Interviewer: The target is a YtkA-like domain-containing protein from Bacillaceae, possibly just one domain of it, and the binder is a 74-residue miniprotein.

Target sequence: MEVISTNTKSKDQDISMTLHHSVKNQDIYVECIVTPNFKFKENSKAKKEGEGQVIVYVDNKKWGSFAKGAFILKGVPKGEHILTVKLLHNDETEYGVEQTIQVEI

Starting binder: QEEEEEDEKELIEFLKNRFKFLIKKAKKSTSKQAKKIVKEYLKYKIKILEELGEENELVKQLIAEIEKELKKLQ

In silico complex, binder last:
Amino acid sequence: MEVISTNTKSKDQDISMTLHHSVKNQDIYVECIVTPNFKFKENSKAKKEGEGQVIVYVDNKKWGSFAKGAFILKGVPKGEHILTVKLLHNDETEYGVEQTIQVEI
Amino acid sequence: QEEEEEDEKELIEFLKNRFKFLIKKAKKSTSKQAKKIVKEYLKYKIKILEELGEENELVKQLIAEIEKELKKLQ
């Protein structure tokens, strides 16, 4: 089942995020492509442009954070949910880039 | 231990299906611009797979498949 995701550009329009997902049972498989020249890295005290990770919310509640471009949200309750993925710098400040998708479990 | 390996296998399979869909679209197009976009996407997919773990045999296999397809798009 194909779901169309929307792109949200950063304030300076240099970094963009594209999401693809698939639902299998109660798990959501996510591919997160961040361009250009972005590298997923674990958090640190120093902010470095072009590096960071994502934080994921389900129904406006934090689900988890990921320092990689593919991951699984395991055990999502049945029903309709809003998934929000935000791009963060290494120090957890926001790039201002996010994507919101609707999923049904 | 087996559950974590199954999760990794399922995630890699998801990424493989995304790759196959992208290649199918690229083969239908004669546009140079569309092929350039597909090549860029495939390079980013390799980066995503490298982040999952280059030691994983399934990751290595999928990267090799993507690199093979990149050569065909020349």
């Amino acid at each position: 089942m194909e779901v169309i995701s929307t792109n949200t550009k950063s304030k300076d329009q240099d970094i963009s995020m594209t999401l693809h997902h698939s639902v299998k049972n109660q798990d959501i498989y996510v591919e997160c492509i961040v361009t250009p020249n972005f590298k997923f890295k674990e958090n640190s005290k120093a902010k470095k442009e072009g590096e960071g990770q994502v934080i994921v919310y389900v129904d406006n509640k934090k689900w988890g954070s990921f320092a990689k471009g593919a991951f699984i949200l395991k055990g999502v309750p049945k029903g309709e949910h809003i998934l929000t993925v935000k791009l963060l710098h290494n120090d957890e400040t926001e790039y201002g880039v996010e994507q919101t998708i609707q999923v049904e479990i | 231990q087996e559950e974590e390996e199954e999760d990794e296998k399922e995630l890699i399979e998801f990424l493989k299906n995304r790759f196959k869909f992208l290649i199918k679209k690229a083969k239908k197009s004669t546009s140079k611009q569309a092929k350039k976009i597909v090549k860029e996407y495939l390079k980013y997919k390799i980066k995503i797979l490298e982040e999952l773990g280059e030691e994983n045999e399934l990751v290595k296999q999928l990267i090799a498949e993507i690199e093979k397809e990149l050569k065909k798009l020349q």

Where does the binder sit?

Designer: On a face of strands and neighbouring loops. From binder helix 1, L11, F14 and L15 cover a patch around target Y29, E31 and A70, while binder D7 and E10 pair with target K74 and K24, respectively. Helix 2 lies against target I33 and the loops around N37 and G69. All structures and binding effects here are computed rather than measured, and may be mistaken.

Interviewer: Does the binder substitution S29T improve recognition of the target?

Designer: Yes, predicted recognition improves, and this mutant becomes the running best. Neither serine nor threonine at this loop position keeps any contact with the target. Binder R18 gains packing against target E31, but the contacts do not explain how the loop would cause that.

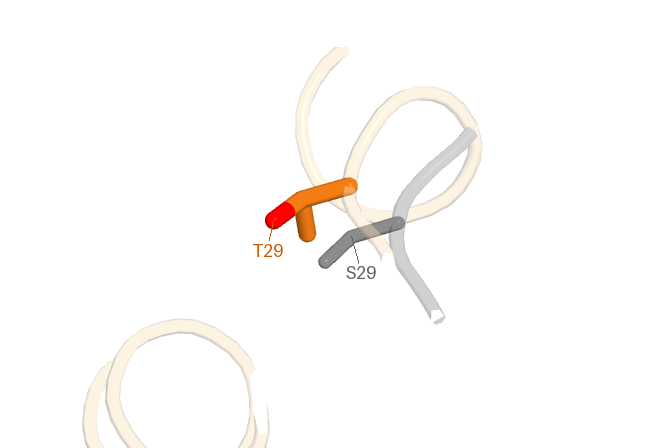
Binder S29T, with no target residue near enough to draw; close-ups show old side chains in gray, new ones in orange and target residues in blue. Dashes in these pictures mark polar contacts in a single prediction; some don't hold up in repeat predictions, and the text doesn't count them.

Interviewer: True or false: the mutant with F14Q, L15Y and Y44F binds less tightly than the running best.

Designer: True, it is predicted to bind far less tightly. Binder F14 and L15 normally cover the strands around target E31, and binder Y44 hydrogen-bonds to the backbone of target N37. The mutant cannot be placed reliably, so its contacts are unknown, and no single substitution can be blamed.

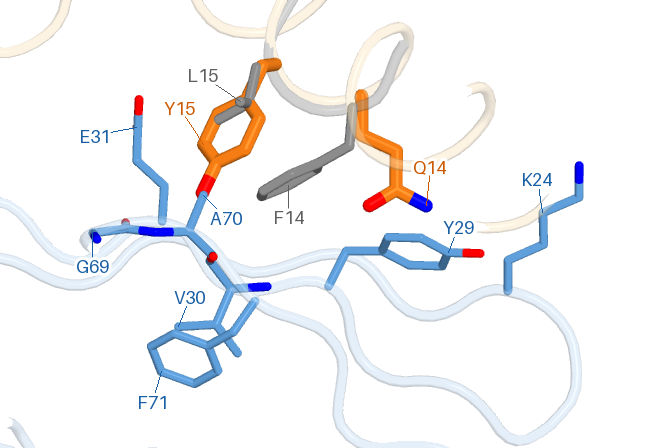
Binder F14Q and L15Y, laid onto the earlier design's pose, near target Y29, E31 and A70.

Interviewer: Verdict on D7E?

Designer: Detrimental, in the prediction. Glutamate keeps the salt bridge from helix 1 to target K74 and avoids the like charge of target D27, but loses contact with target I72. The shorter aspartate may simply fit better.

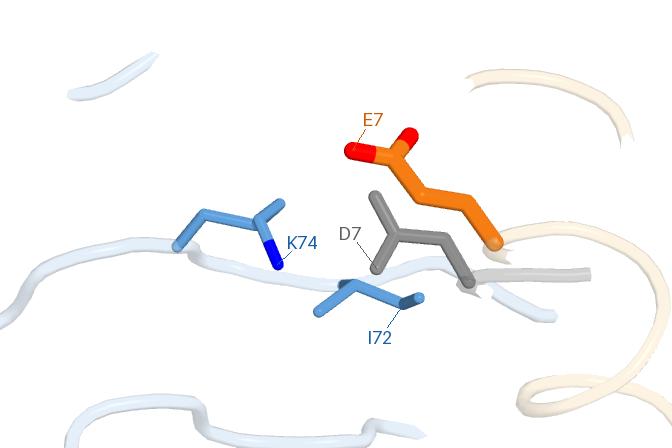
Binder D7E beside target I72 and K74.

Interviewer: Judge the I48E mutant: does binding drop?

Designer: Yes, predicted binding drops sharply. On helix 2, isoleucine rests against target G69 and A70, whereas glutamate only grazes target F40 and G69. Binder Y44 and E51 also lose their hydrogen bonds to the target backbone. A charge is probably costly to bury against these small, uncharged residues.

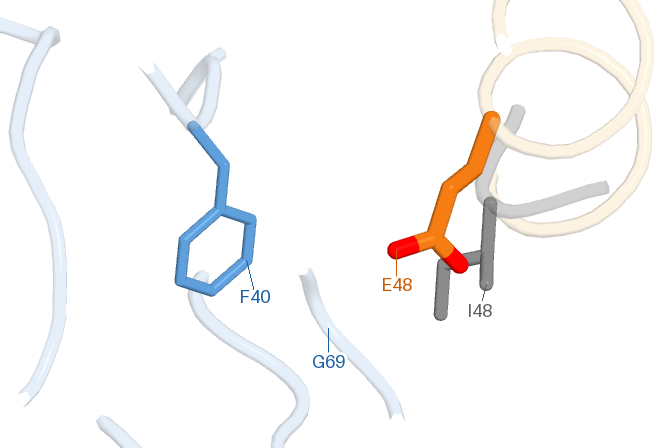
Binder I48E near target F40 and G69, with the old binder laid onto the new pose.

Interviewer: Does E10K confer improved recognition?

Designer: No, predicted recognition is essentially unaffected, and E10 stays. Reversing this helix 1 charge removes the salt bridge to target K24, but lysine still lies against target Y29. That bridge seems to contribute little.

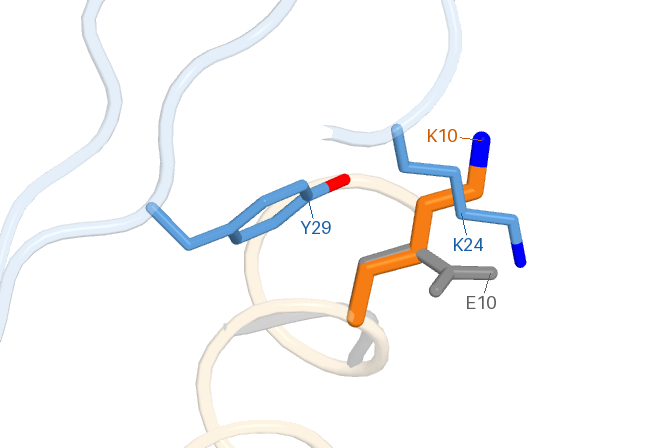
Binder E10K beside target K24 and Y29.

Interviewer: True or false: combining D7E, I48P and E51K loosens binding.

Designer: True, modelled binding is far weaker. Binder position 7 loses its salt bridge to target K74, position 48 loses contact with target A70, and position 51 gives up its hydrogen bond to the backbone of target G69. Proline may also distort helix 2, though its share cannot be separated from the others.

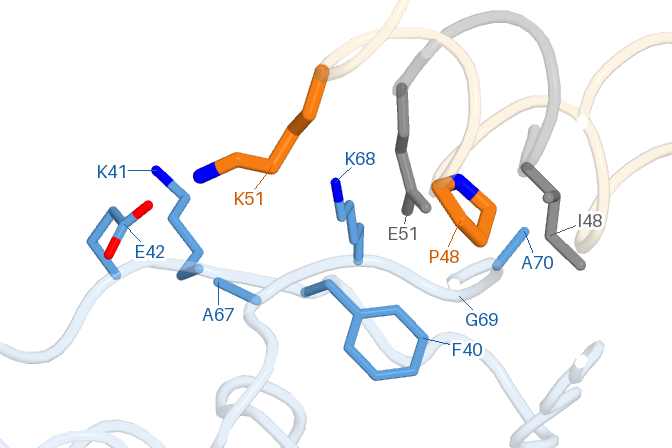
Binder I48P and E51K near target F40, G69 and A70.

Interviewer: Verdict on F14Y?

Designer: Strongly detrimental, as computed. The phenylalanine on helix 1 nestles among target H21, S22, Y29, V30 and E31. Tyrosine gains a hydrogen bond to the backbone of target H20 but loses target H21 and V30, and binder R18 stops packing against target E31. The added hydroxyl probably shifts a closely fitted ring, at a cost the new bond cannot repay.

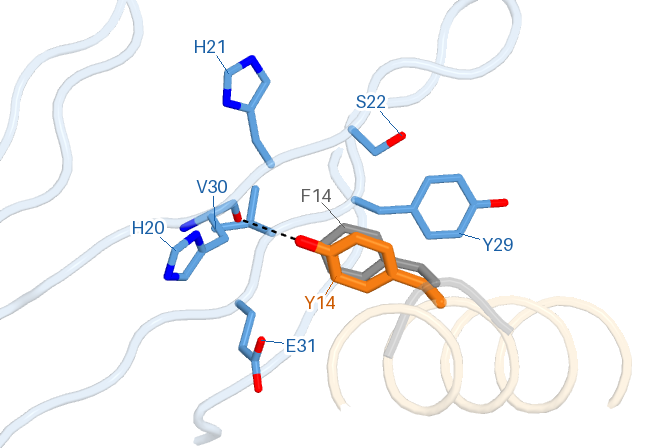
Binder F14Y among target H20, H21, S22, Y29, V30 and E31.

Interviewer: Judge the mutant with E10L, F14Y and L15K: does binding drop?

Designer: Yes, it is predicted to drop steeply. The original helix 1 residues span target K24, Y29, E31 and A70, and the mutant has no dependable placement to compare. F14Y is damaging alone and could be enough, so the effects of the other two remain unclear.

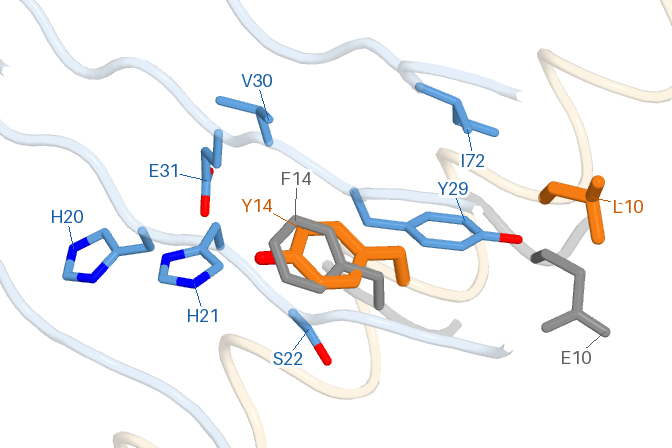
Binder F14Y and E10L near target H20, S22, Y29, E31 and I72.

Interviewer: Does Y41I improve recognition?

Designer: Yes, modelled recognition improves, and Y41I joins S29T in the running best. On helix 2, the tyrosine only brushes target T18, and isoleucine only brushes target I33. Elsewhere, binder E3 gains a salt bridge to target K74, and binder Y44 moves its hydrogen bond from the backbone of target N37 to that of C32, though some packing on target T35 and A70 is lost. The smaller side chain may help indirectly, by letting the binder settle differently.

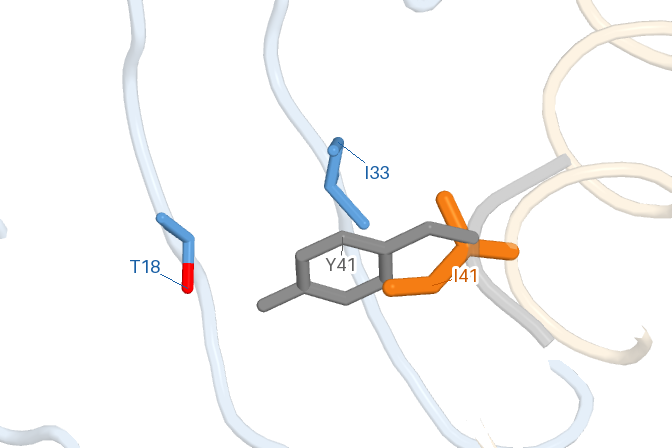
Binder Y41I with target T18 and I33.

Interviewer: True or false: the E10D mutant binds less tightly than the running best.

Designer: False; predicted binding is roughly equal, so it is not kept. Aspartate preserves the salt bridge to target K24 and adds a hydrogen bond to target Y29, with no evident benefit.

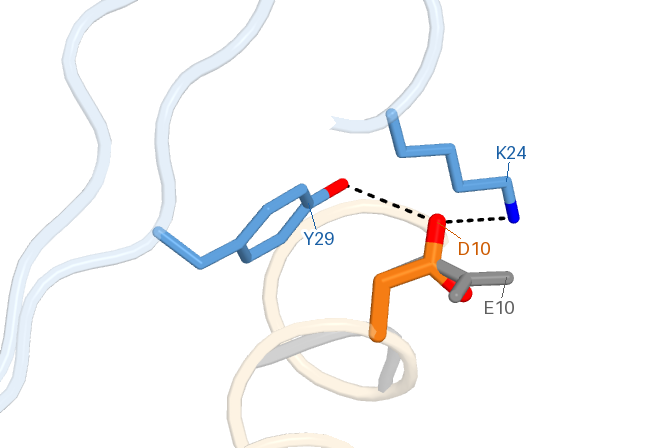
Binder E10D beside target K24 and Y29.

Interviewer: Verdict on Q1N, Y44K and E51D together?

Designer: Beneficial, by prediction, and all three enter the running best. Binder Y44 lies along target C32, I33 and V34. Its lysine replacement rests on target I33 and T35 and hydrogen-bonds to the backbone of target V34 and F38, which plausibly suits a long carbon chain with a hydrogen-bonding tip. Binder K45 and I48 gain packing on target I33 and A70, respectively. Binder position 1 has no lasting contact and position 51 only glancing ones, before and after. Still, the gain belongs to the three together.

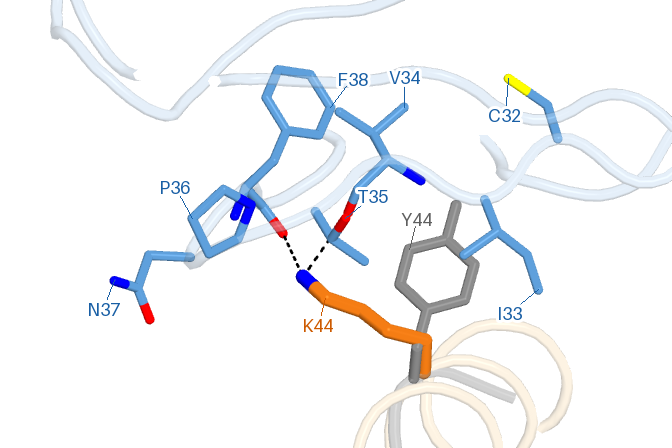
Binder Y44K along target C32 through F38.

Interviewer: Judge the mutant with E3N, E10R and L11R: does binding drop?

Designer: Yes, computed binding falls a long way. Helix 1 loses salt bridges to target K74 and K24. Binder L11 sits on target Y29, A70, F71 and I72; arginine there loses F71, despite hydrogen-bonding to the A70 backbone. A charge on this largely nonpolar patch is a likely problem, but L11R is not isolated.

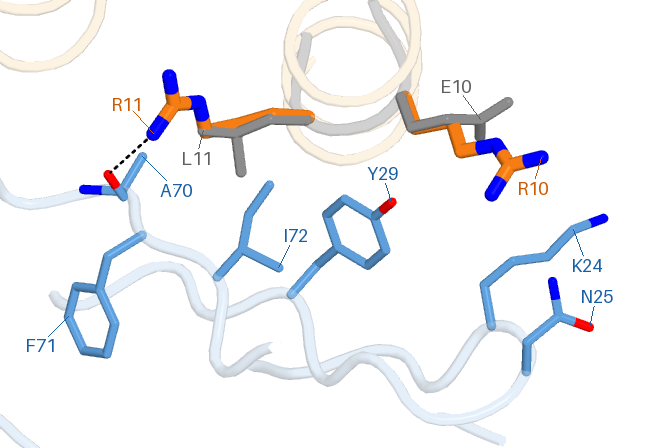
Binder L11R and E10R near target K24, Y29, A70, F71 and I72.

Interviewer: Does F14S confer improved recognition?

Designer: No, predicted recognition worsens greatly. Serine scarcely reaches target S22 and Y29, and binder R18 loses its packing and salt bridge with target E31. Taken with F14Y, this suggests that the spot needs a sizeable nonpolar side chain of quite particular shape.

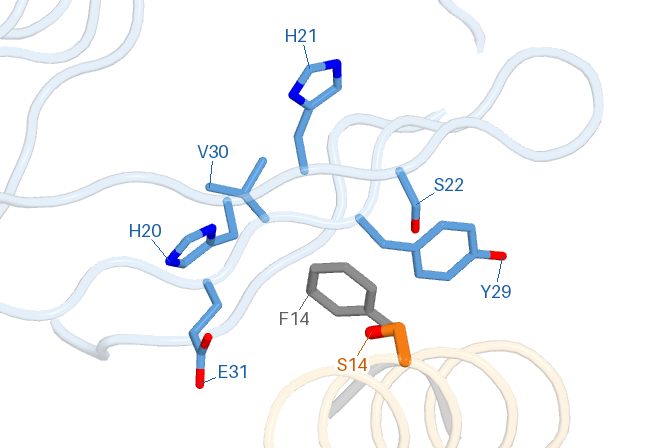
Binder F14S among target H21, S22, Y29, V30 and E31.

Interviewer: True or false: E10K, now on the current running best, weakens binding.

Designer: False; expected binding is about equal, and E10 is retained. Lysine again gives up target K24 while staying against target Y29, so the tolerance survives the changes to helix 2.

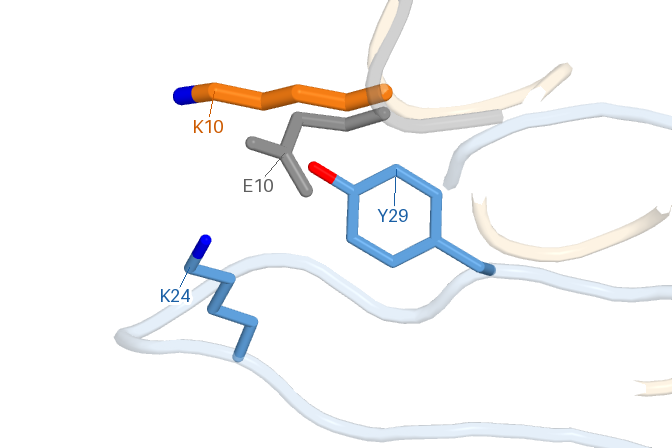
Binder E10K with target K24 and Y29.

Interviewer: Verdict on E3K, E10I and L15M?

Designer: Neutral in the prediction, and none is kept. Binder positions 3, 10 and 18 lose their salt bridges, and methionine touches target A70 but no longer E31. Isoleucine keeps the packing on target K24 and Y29, while binder F14 and L52 gain target H20 and A70, respectively. The added packing may offset the losses.

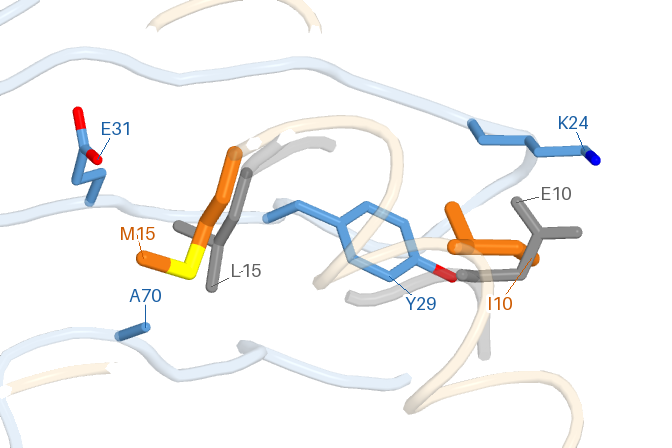
Binder E10I and L15M near target K24, Y29, E31 and A70.

Interviewer: Judge E10D on this running best: does binding drop?

Designer: No, predicted binding holds steady, and the running best is unchanged. The shorter acid still pairs with target K24 and leans on target Y29, so exact length seems unimportant here.

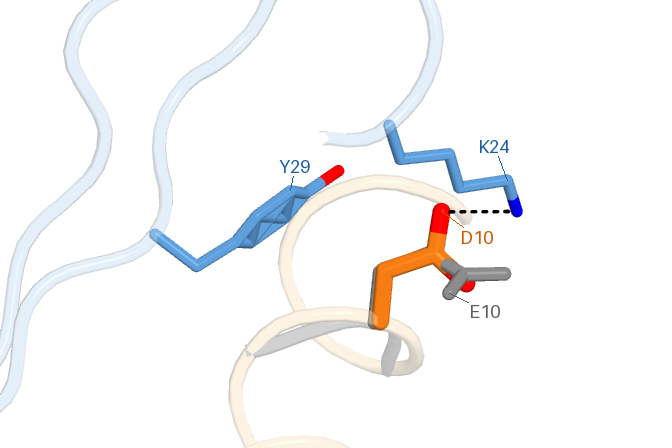
Binder E10D with target K24 and Y29.

Interviewer: Does R18S improve recognition?

Designer: No, modelled recognition is much the same, and R18 stays. From helix 1, arginine hydrogen-bonds to target H20 and forms a salt bridge with target E31, whereas serine offers just a hydrogen bond to E31. New packing of binder F14 on target H20 and binder K45 on target E31 may compensate.

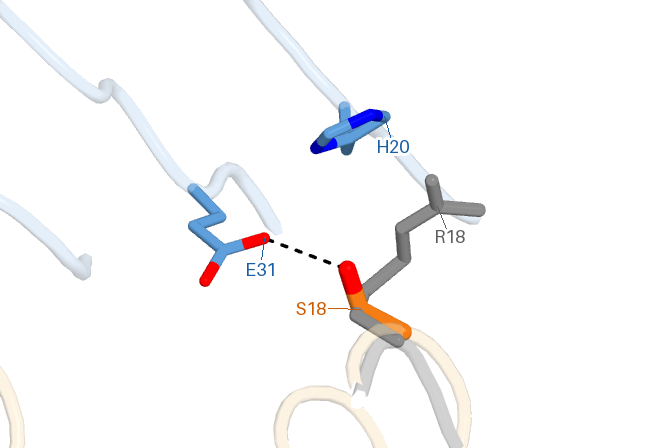
Binder R18S beside target H20 and E31.

Interviewer: True or false: the E3L mutant binds less tightly than the running best.

Designer: False; computed binding is roughly equal, and E3 remains. Near the start of helix 1, leucine trades a salt bridge with target K74 for nonpolar contact with target I72, apparently an even exchange.

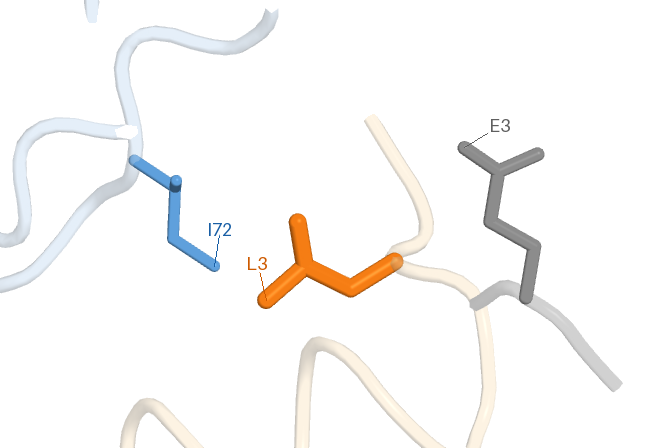
Binder E3L near target I72, with the old binder laid onto the new pose.

Interviewer: Verdict on D51W?

Designer: Detrimental to predicted binding. Aspartate on helix 2 only skims target K68, and tryptophan only skims target F40 and A67. The large ring seems to find no snug seat, though such faint contacts do not really explain the loss.

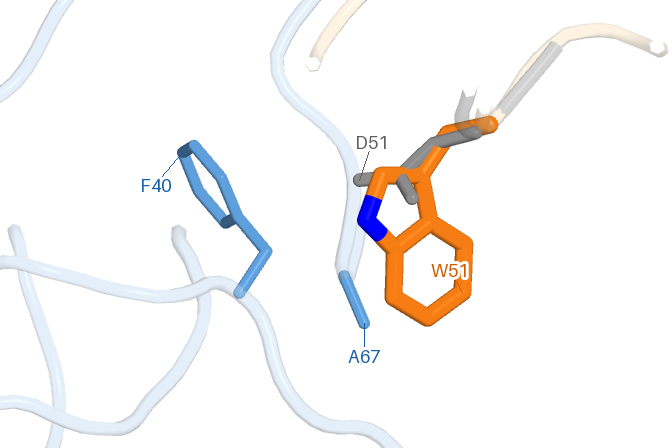
Binder D51W near target F40 and A67.

Interviewer: Which design is best overall?

Designer: The one carrying Q1N, S29T, Y41I, Y44K and E51D. It is predicted to bind far better than the starting binder, with a confidently modelled interface.

Final binder: NEEEEEDEKELIEFLKNRFKFLIKKAKKTTSKQAKKIVKEILKKKIKILEDLGEENELVKQLIAEIEKELKKLQ

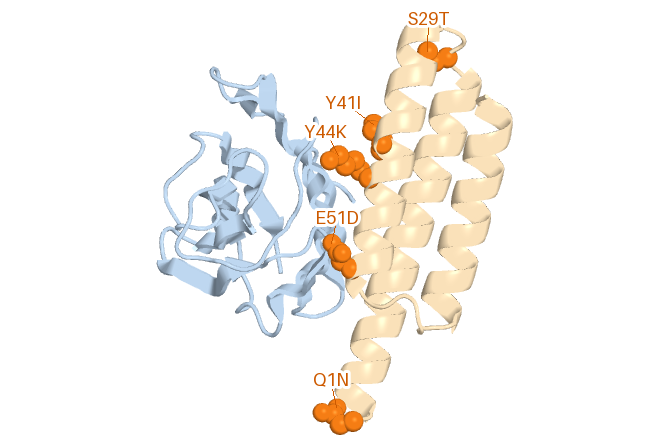
The whole final complex, with the target in pale blue, the binder in pale orange and side chains that differ from the start as orange spheres.

Interviewer: What does this target want from a binder?

Designer: The predictions favor a nonpolar centre. The clearest cases are binder F14, fitted among target H21, S22 and Y29 to E31, and binder I48, against target G69 and A70. Binder L11 and L15 complete that surface, although they change only in combined mutants, one of which tolerates methionine at 15.

Around that centre, they favor aspartate over glutamate at binder position 7, facing target I72 and K74, and isoleucine over tyrosine at 41. Binder K44, reaching the target backbone, is favored in company with N1 and D51, and binder T29 helps for no clear structural reason. Binder K45 pairs with target E31 but is never varied. Binder positions 3, 10 and 18 are more forgiving, since each can give up its salt bridge at little predicted cost.

The predictions argue against shrinking binder F14 or adding a hydroxyl to it, placing an acid at 48, or putting tryptophan at 51. On the weaker evidence of combined mutants, they also discourage proline at 48 and positive charges at 11 or 15.